A histidine on a β-strand, accompanied by two tyrosines, marks the site studied here on a Bet v I/Major latex protein domain-containing protein from Acereae. Loops and a helix supply further contacts. The binder is a 119-residue nanobody, numbered sequentially rather than by an antibody scheme.

Target sequence: MGVITASGECAVTVAPARMYKALVVDAHNLVPKLKTQEVKSVDIVEGVAGEAGCVRLTNLADGNPVKYYKHRIDSVDKNKLCKYSLIEGDLLFDKIDKAMYTVQFEASSDGGCIIKNSTEVHVRDGQDLDEAIIKTAQNKETEYYKIVAAHLLANPDLYA

Starting nanobody: QVKLQESGGGLVQPGESLTLSCAVSVRSVIVNILGWYRQAPGKQREMVASITRRGRANYLDSVKGRFTVSRDNTKNTVKLQMNSLKPEDTAIYYCNAKIFVLHTNLEYWGQGTQVTVSS

Backbone model:
């Protein structure tokens, strides 16, 4: 069994608490709003938004070969860290045991936030998975954080 | 690193044919959607043809009946047969690959290959 990891970070000028609310607590409302061509809806199907045990069901737009994903929040440290897992819906589950994610929110001296994220994929015994697609997927998460930050800058009252 | 390698471009006369080919270097996955886009000078890039892993093809209206897209899922390769070429087909043609994994839509582009149909 192999473990593939990828990590990255980005700096944004939006405070950690606002970014945390956008990316962790209210993601089910914000994601469909910002990814209108990719995501039809996001539903909380178990637990409470932003808390450990929360399961989110992301329904993908028509025409996508994948119809949905489910994620579970595994643990949180409010405004600082969220650990979550992809638990269902991905085409790779015949090749992987799990995919786990960590996102960290650190205050920067200019009042903004340094967001550090990591991806950890556990590959099933006897399977192979190209590390390049893990890294590309991780990079796309980081680009989404920048899109969220731009939205919050354009909407200063949101999550204030 | 995922790489797309195009080949088959060139200079042709109106009415002639070309075959473009693209190989996607990725192991362990079948690319969900393979396609061809083109960009003429001063214009926006437009989708020309796409094909799903199950073989469903879609075409730009202006190339329907003249162009045929096909793929080999074992090799993650895509081909574009371009018949009855016209000067308006002159453009840089780009291979495109979409992979839907890890809750993410991954998209990769080739460097492009020039197709020129003399006027």
């Amino acid at each position: 069994m192999g473990v593939i990891t990828a990590s990255g970070e980005c700096a944004v000028t939006v405070a950690p608490a606002r970014m945390y609310k956008a990316l962790v607590v209210d993601a089910h409302n914000l994601v469909p709003k910002l990814k209108t061509q990719e995501v039809k809806s996001v539903d909380i199907v178990e637990g409470v938004a932003g808390e450990a045990g929360c399961v989110r069901l992301t329904n993908l737009a028509d025409g996508n070969p994948v119809k949905y994903y489910k994620h579970r929040i595994d643990s949180v440290d409010k405004n600082k860290l969220c650990k979550y897992s992809l638990i269902e819906g991905d085409l790779l589950f015949d090749k992987i045991d799990k995919a786990m994610y960590t996102v960290q929110f650190e205050a920067s001296s200019d009042g903004g936030c340094i967001i550090k994220n990591s991806t950890e994929v556990h590959v099933r015994d006897g399977q192979d998975l190209d590390e390049a697609i893990i890294k590309t997927a991780q990079n796309k998460e980081t680009e989404y954080y920048k899109i969220v930050a731009a939205h919050l800058l354009a909407n200063p009252d949101l999550y204030a | 690193q995922v790489k797309l390698q195009e080949s088959g471009g060139g200079l042709v006369q109106p009415g002639e044919s070309l075959t473009l080919s693209c190989a996607v270097s990725v192991r362990s996955v079948i690319v969900n959607i393979l396609g061809w886009y083109r960009q003429a000078p001063g214009k926006q890039r437009e989708m020309v043809a796409s094909i799903t892993r199950r073989g469903r093809a879609n075409y730009l209206d202006s190339v329907k009946g003249r162009f045929t897209v096909s793929r080999d899922n074992t090799k993650n390769t895509v081909k574009l047969q371009m018949n009855s070429l016209k000067p308006e087909d002159t453009a840089i043609y780009y291979c495109n690959a979409k992979i839907f994994v890890l809750h993410t839509n991954l998209e990769y582009w080739g460097q492009g290959t020039q197709v020129t149909v003399s006027s």

All structures and binding outcomes below come from computation, not experiment.

In the starting model, CDR3 provides most of the interface, with its His103 hydrogen-bonded to target His71 and Tyr101. CDR1 adds polar contacts with target Lys95 and Asp128.

## Round 1: L102V

Predicted affinity diminishes with L102V versus the starting design. In CDR3, Leu102 rests against target Leu92, Val121 and Ile134, and its backbone hydrogen-bonds to target Asp90. The valine variant has no reliable bound model, but its shorter side chain may fail to reach these hydrophobic partners. Leucine stays.

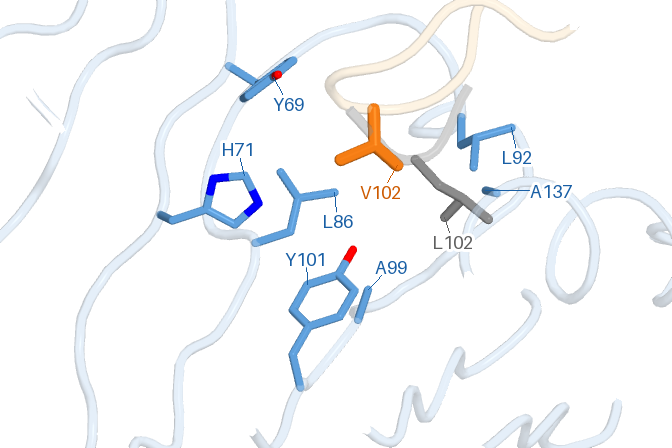
L102V, with the old side chain gray, the new one orange, and target residues including Leu86, Leu92 and Tyr101 blue. Throughout, dashed lines are the polar contacts of just the one model drawn; only those that persist from model to model count as bonds in the text.

## Round 2: L102G

Relative to the starting design, L102G makes the modelled interaction weaker and is dropped. Again the binder cannot be placed with confidence. Glycine removes the side chain and loosens the backbone, either of which could unsettle this part of CDR3.

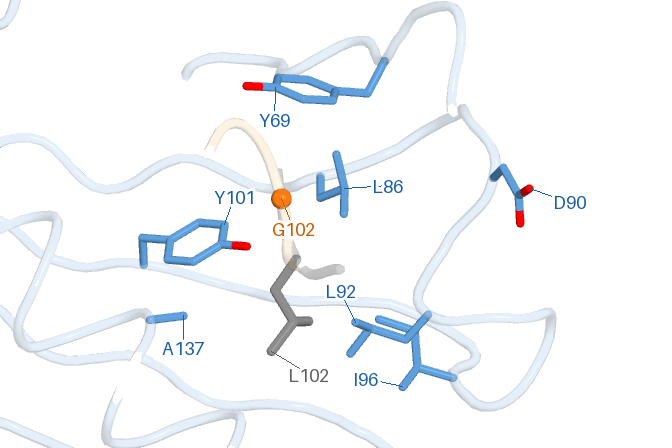
L102G with target Leu86, Asp90, Leu92 and Ile96.

## Round 3: F100Q

If tested, F100Q is expected to come out far ahead of the starting design, and it becomes the current lead. Phe100 in CDR3 lies against target loop residues Asn64, Pro65 and Val66, and glutamine keeps the last two.

Elsewhere, binder Ser28, Ile99 and Val101 gain packing with target Leu129, Ile133 and Ala137, respectively. Binder Val101 leaves target Leu92, and two backbone hydrogen bonds to target Asp90 disappear. A flexible polar side chain may let CDR3 settle toward the helix.

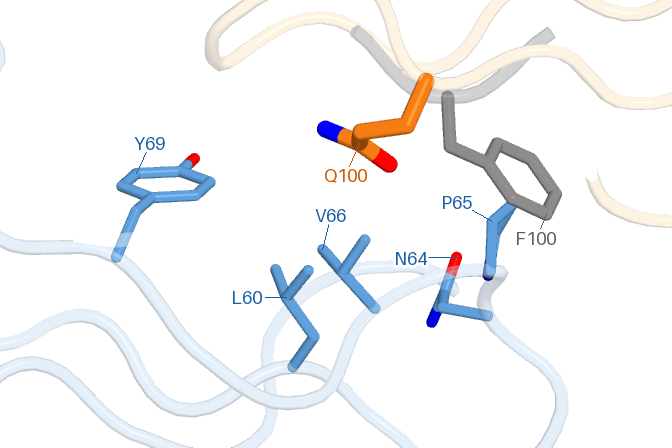
F100Q with target Asn64, Pro65 and Val66.

## Round 4: I33T

Computed affinity falls below that of the current lead with I33T, so isoleucine remains. Ile33 in CDR1 touches target Pro65, whereas the smaller, more polar threonine finds no lasting partner. Binder Gln1 and Val29 gain contacts, but Ser28, Ile99 and Leu102 each lose one. The proline ring probably prefers a nonpolar neighbor here.

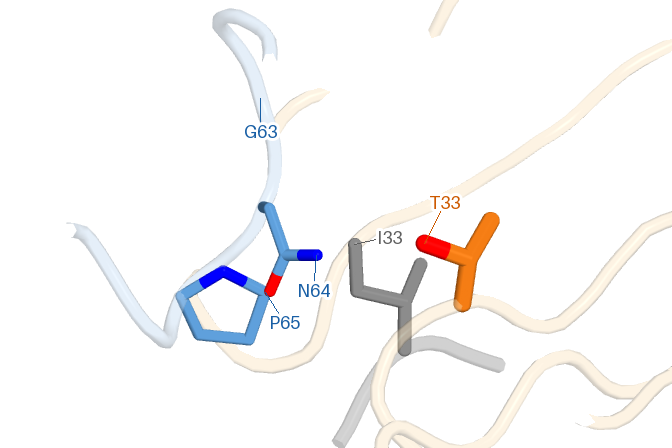
I33T with target Gly63, Asn64 and Pro65.

## Round 5: I30L

I30L makes the predicted interaction neither clearly stronger nor weaker and is not kept. In CDR1, Ile30 contacts target Phe93. Leucine gives this up while binder Val29 picks up target Ile133, so the lost contact appears dispensable or compensated.

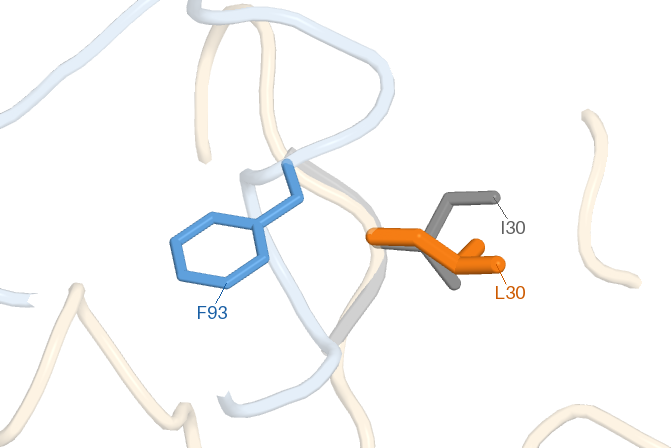
I30L with target Phe93.

## Round 6: I99Y

I99Y is expected to finish far behind the current lead and is discarded. Ile99 in CDR3 meets Ile133 on the target helix, and the tyrosine variant yields no dependable binding geometry. A large ring with a polar tip may fit poorly into this aliphatic pairing.

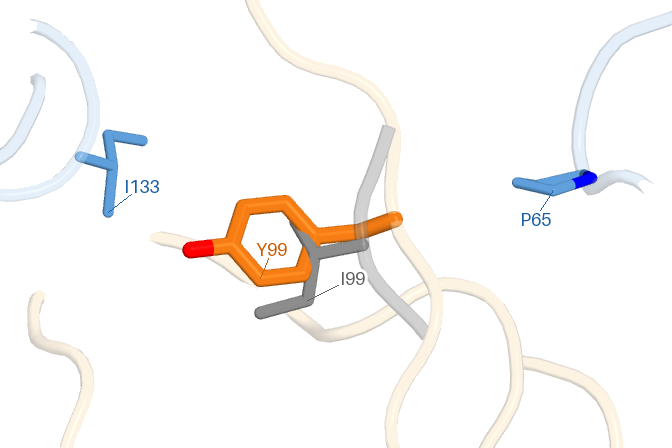
I99Y with target Pro65 and Ile133.

## Round 7: L106G

Predicted affinity drops sharply with L106G, leaving the current lead in place. Leu106 in CDR3 leans on Thr136 of the target helix. The glycine variant's placement is too uncertain to interpret, although lost packing and added flexibility are plausible causes.

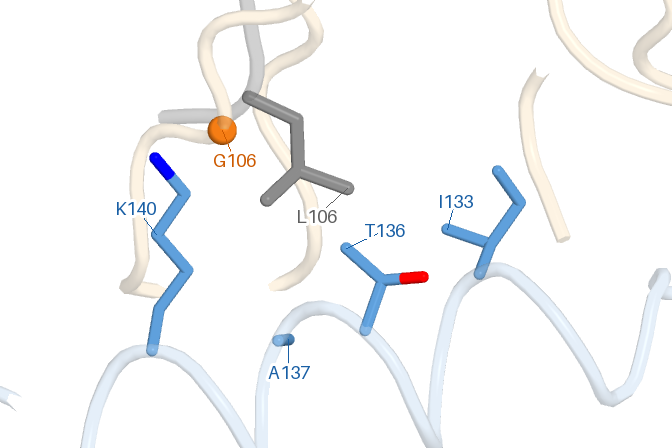
L106G with target Ile133, Thr136, Ala137 and Lys140.

## Round 8: S28W

Relative to the current lead, S28W weakens the modelled interaction and is set aside. Ser28 in CDR1 hydrogen-bonds to the backbone of target Asp130. Tryptophan trades that bond for packing against target Asp130 and Ile133 while keeping contact with Lys95 and Leu129. Binder Arg27 also loses its salt bridge to target Asp128. The added bulk apparently does not repay these polar losses.

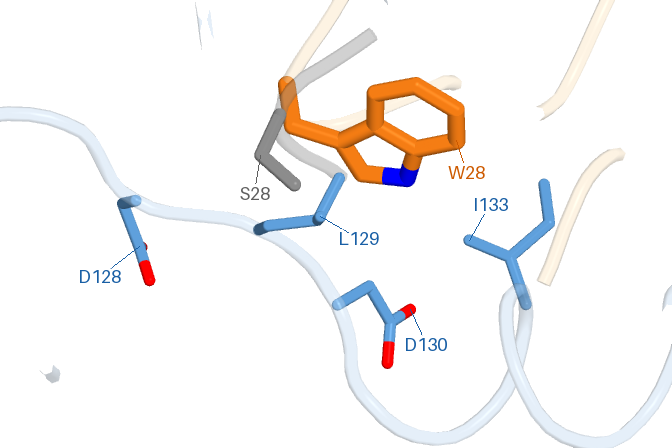
S28W with target Asp128, Leu129, Asp130 and Ile133.

## Round 9: N105L

N105L is predicted to come out ahead of the current lead and is carried forward. At this CDR3 position, both residues touch target Pro65 and form a backbone hydrogen bond to target Lys140. The unchanged contacts do not explain the gain, though leucine may suit the nonpolar proline ring better than an amide does.

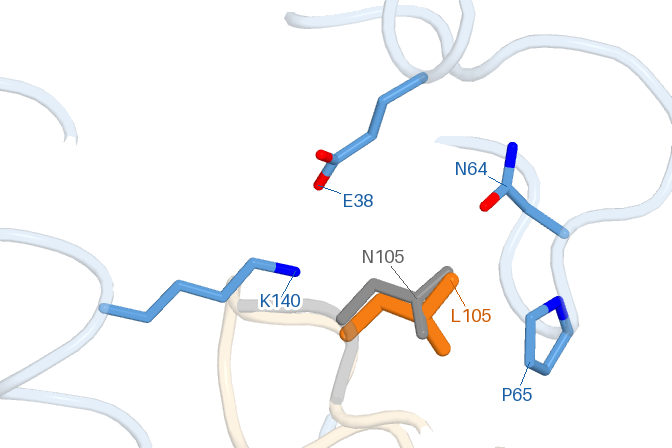
N105L with target Asn64, Pro65 and Lys140.

## Round 10: I30P

Computed affinity improves with I30P, which joins the current lead. By this stage Ile30 has no persistent target contact, and proline only grazes target Leu92. Because leucine earlier made little difference here, the benefit may come from proline restraining the CDR1 backbone.

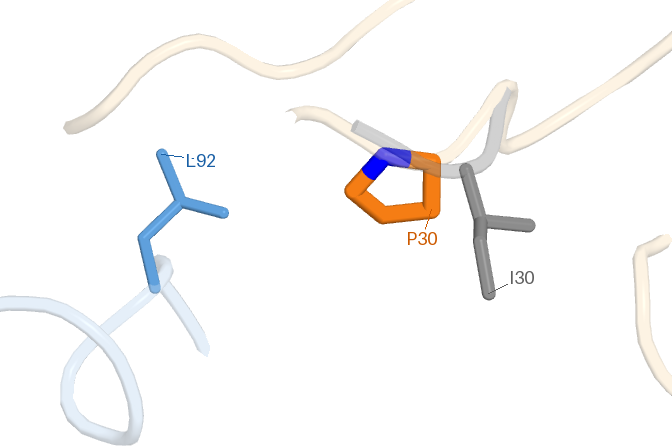
I30P with target Leu92.

## Round 11: Q100V

Q100V makes the predicted interaction weaker, so glutamine stays. Binder Gln100 now sits against target Val66 and Leu91, while valine contacts target Pro65, Val66 and Asp90. Glutamine has outperformed both a large and a small hydrophobic residue, suggesting that flexibility or polarity matters between these target loops.

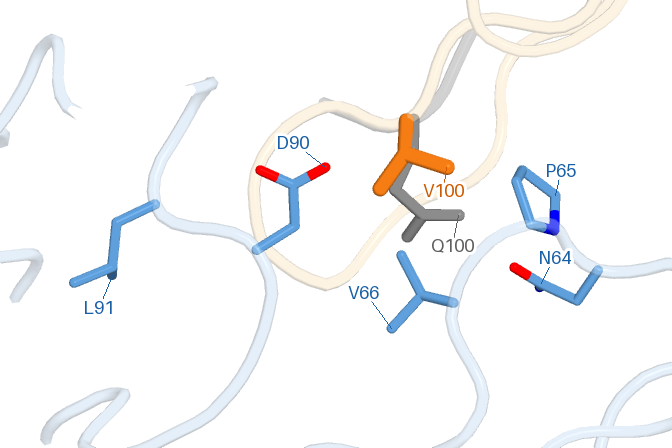
Q100V with target Pro65, Val66, Asp90 and Leu91.

## Round 12: R54G

If tested, R54G is expected to come out about level with the current lead, and it is not adopted. Neither residue at this CDR2 position engages the target consistently, which probably explains why removing a long, charged side chain matters so little.

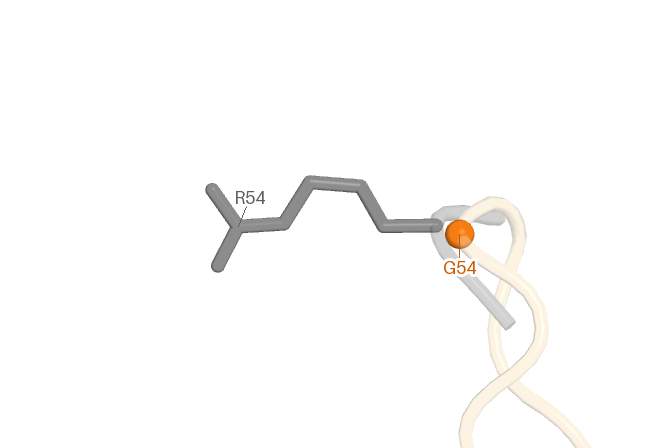
R54G, with no target residue near enough to be drawn.

## Round 13: L102D

Modelled affinity declines with L102D, and the swap is rejected. Binder Leu102 now contacts target Leu86 and Leu92. Aspartate keeps Leu86 and hydrogen-bonds to target His71 and Tyr101, but binder His103 loses its own bond to His71.

Binder Gln100 and Val101 gain contacts, while Val29 and Leu105 lose packing. The new bonds may not cover the cost of placing a charge among nonpolar residues. Together with valine and glycine, this points to a need for both reach and hydrophobicity.

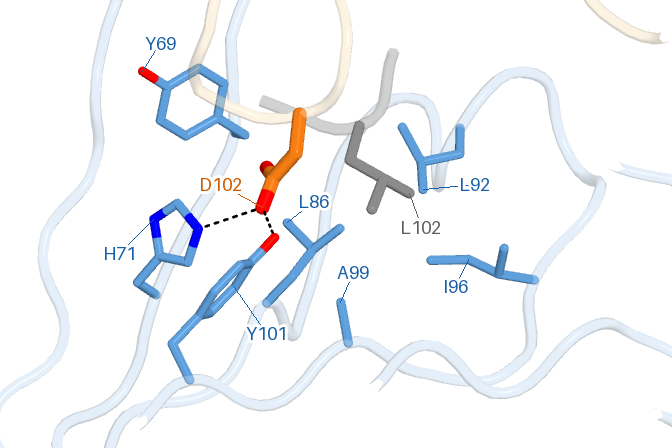
L102D with target His71, Leu86, Leu92 and Tyr101.

## Round 14: L106F

Relative to the current lead, L106F makes the computed interaction far weaker and is not retained. Binder Leu106 lies along target Ile133 and Thr136, and phenylalanine extends this to Ala137 and Lys140.

However, binder Leu105 loses its backbone bond to target Lys140, and binder Leu102 leaves target Leu86. Binder Ser28 switches its hydrogen bond from the target Asp130 backbone to Asp128, and binder Pro30 and Gln100 gain contacts. The ring seems to win local packing by displacing better interactions elsewhere.

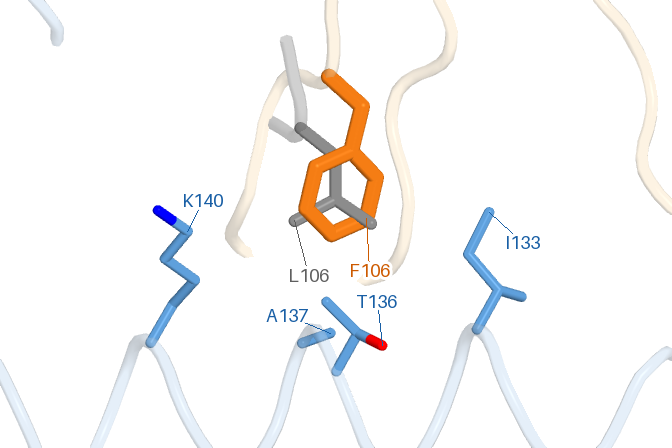
L106F with target Ile133, Thr136, Ala137 and Lys140.

## Round 15: H103P

H103P is expected to fall far behind the current lead, so histidine remains. His103 in CDR3 nestles among target Tyr69, His71 and Tyr101, hydrogen-bonding to the last two. Proline still touches all three and adds a backbone bond to Tyr69, but its side chain cannot hydrogen-bond. Losing the two original bonds, perhaps along with backbone strain, likely accounts for the drop.

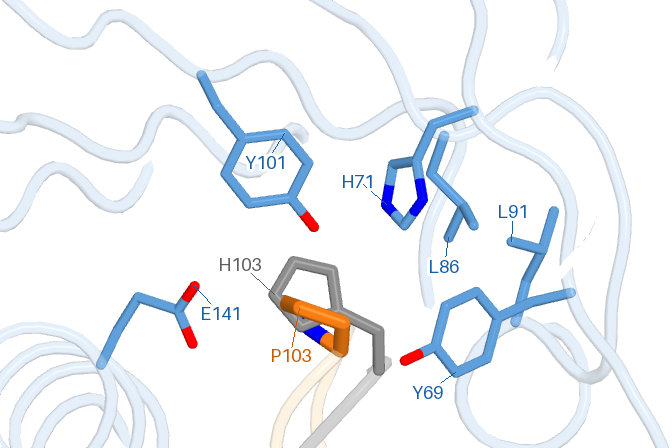
H103P with target Tyr69, His71 and Tyr101.

## Final design and target preferences

The best design is I30P/F100Q/N105L. It is predicted to bind far better than the start, and its interface is modelled with confidence.

Final nanobody: QVKLQESGGGLVQPGESLTLSCAVSVRSVPVNILGWYRQAPGKQREMVASITRRGRANYLDSVKGRFTVSRDNTKNTVKLQMNSLKPEDTAIYYCNAKIQVLHTLLEYWGQGTQVTVSS

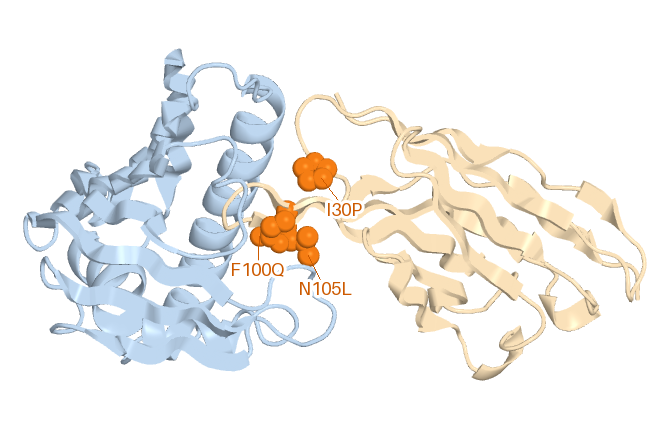
The final complex, with the target pale blue, the binder pale orange, and side chains that differ from the start as orange spheres.

The predictions favor an interface carried by CDR3. Binder His103 supplies a hydrogen-bonding ring for the target's histidine and tyrosines, and Leu102 supplies hydrophobic reach toward target Leu86 and Leu92. Medium-sized aliphatic residues at binder positions 99 and 106 suit the helix. Against the target loops, glutamine is preferred at binder position 100 and leucine at 105.

In CDR1, the models favor a small polar residue at 28 beside the Arg27 salt bridges, proline at 30 and a nonpolar side chain at 33. They disfavor shortening or charging binder position 102, proline at 103, glycine at 106, and the aromatic residues examined at 28, 99, 100 and 106, even where a ring touches more of the target.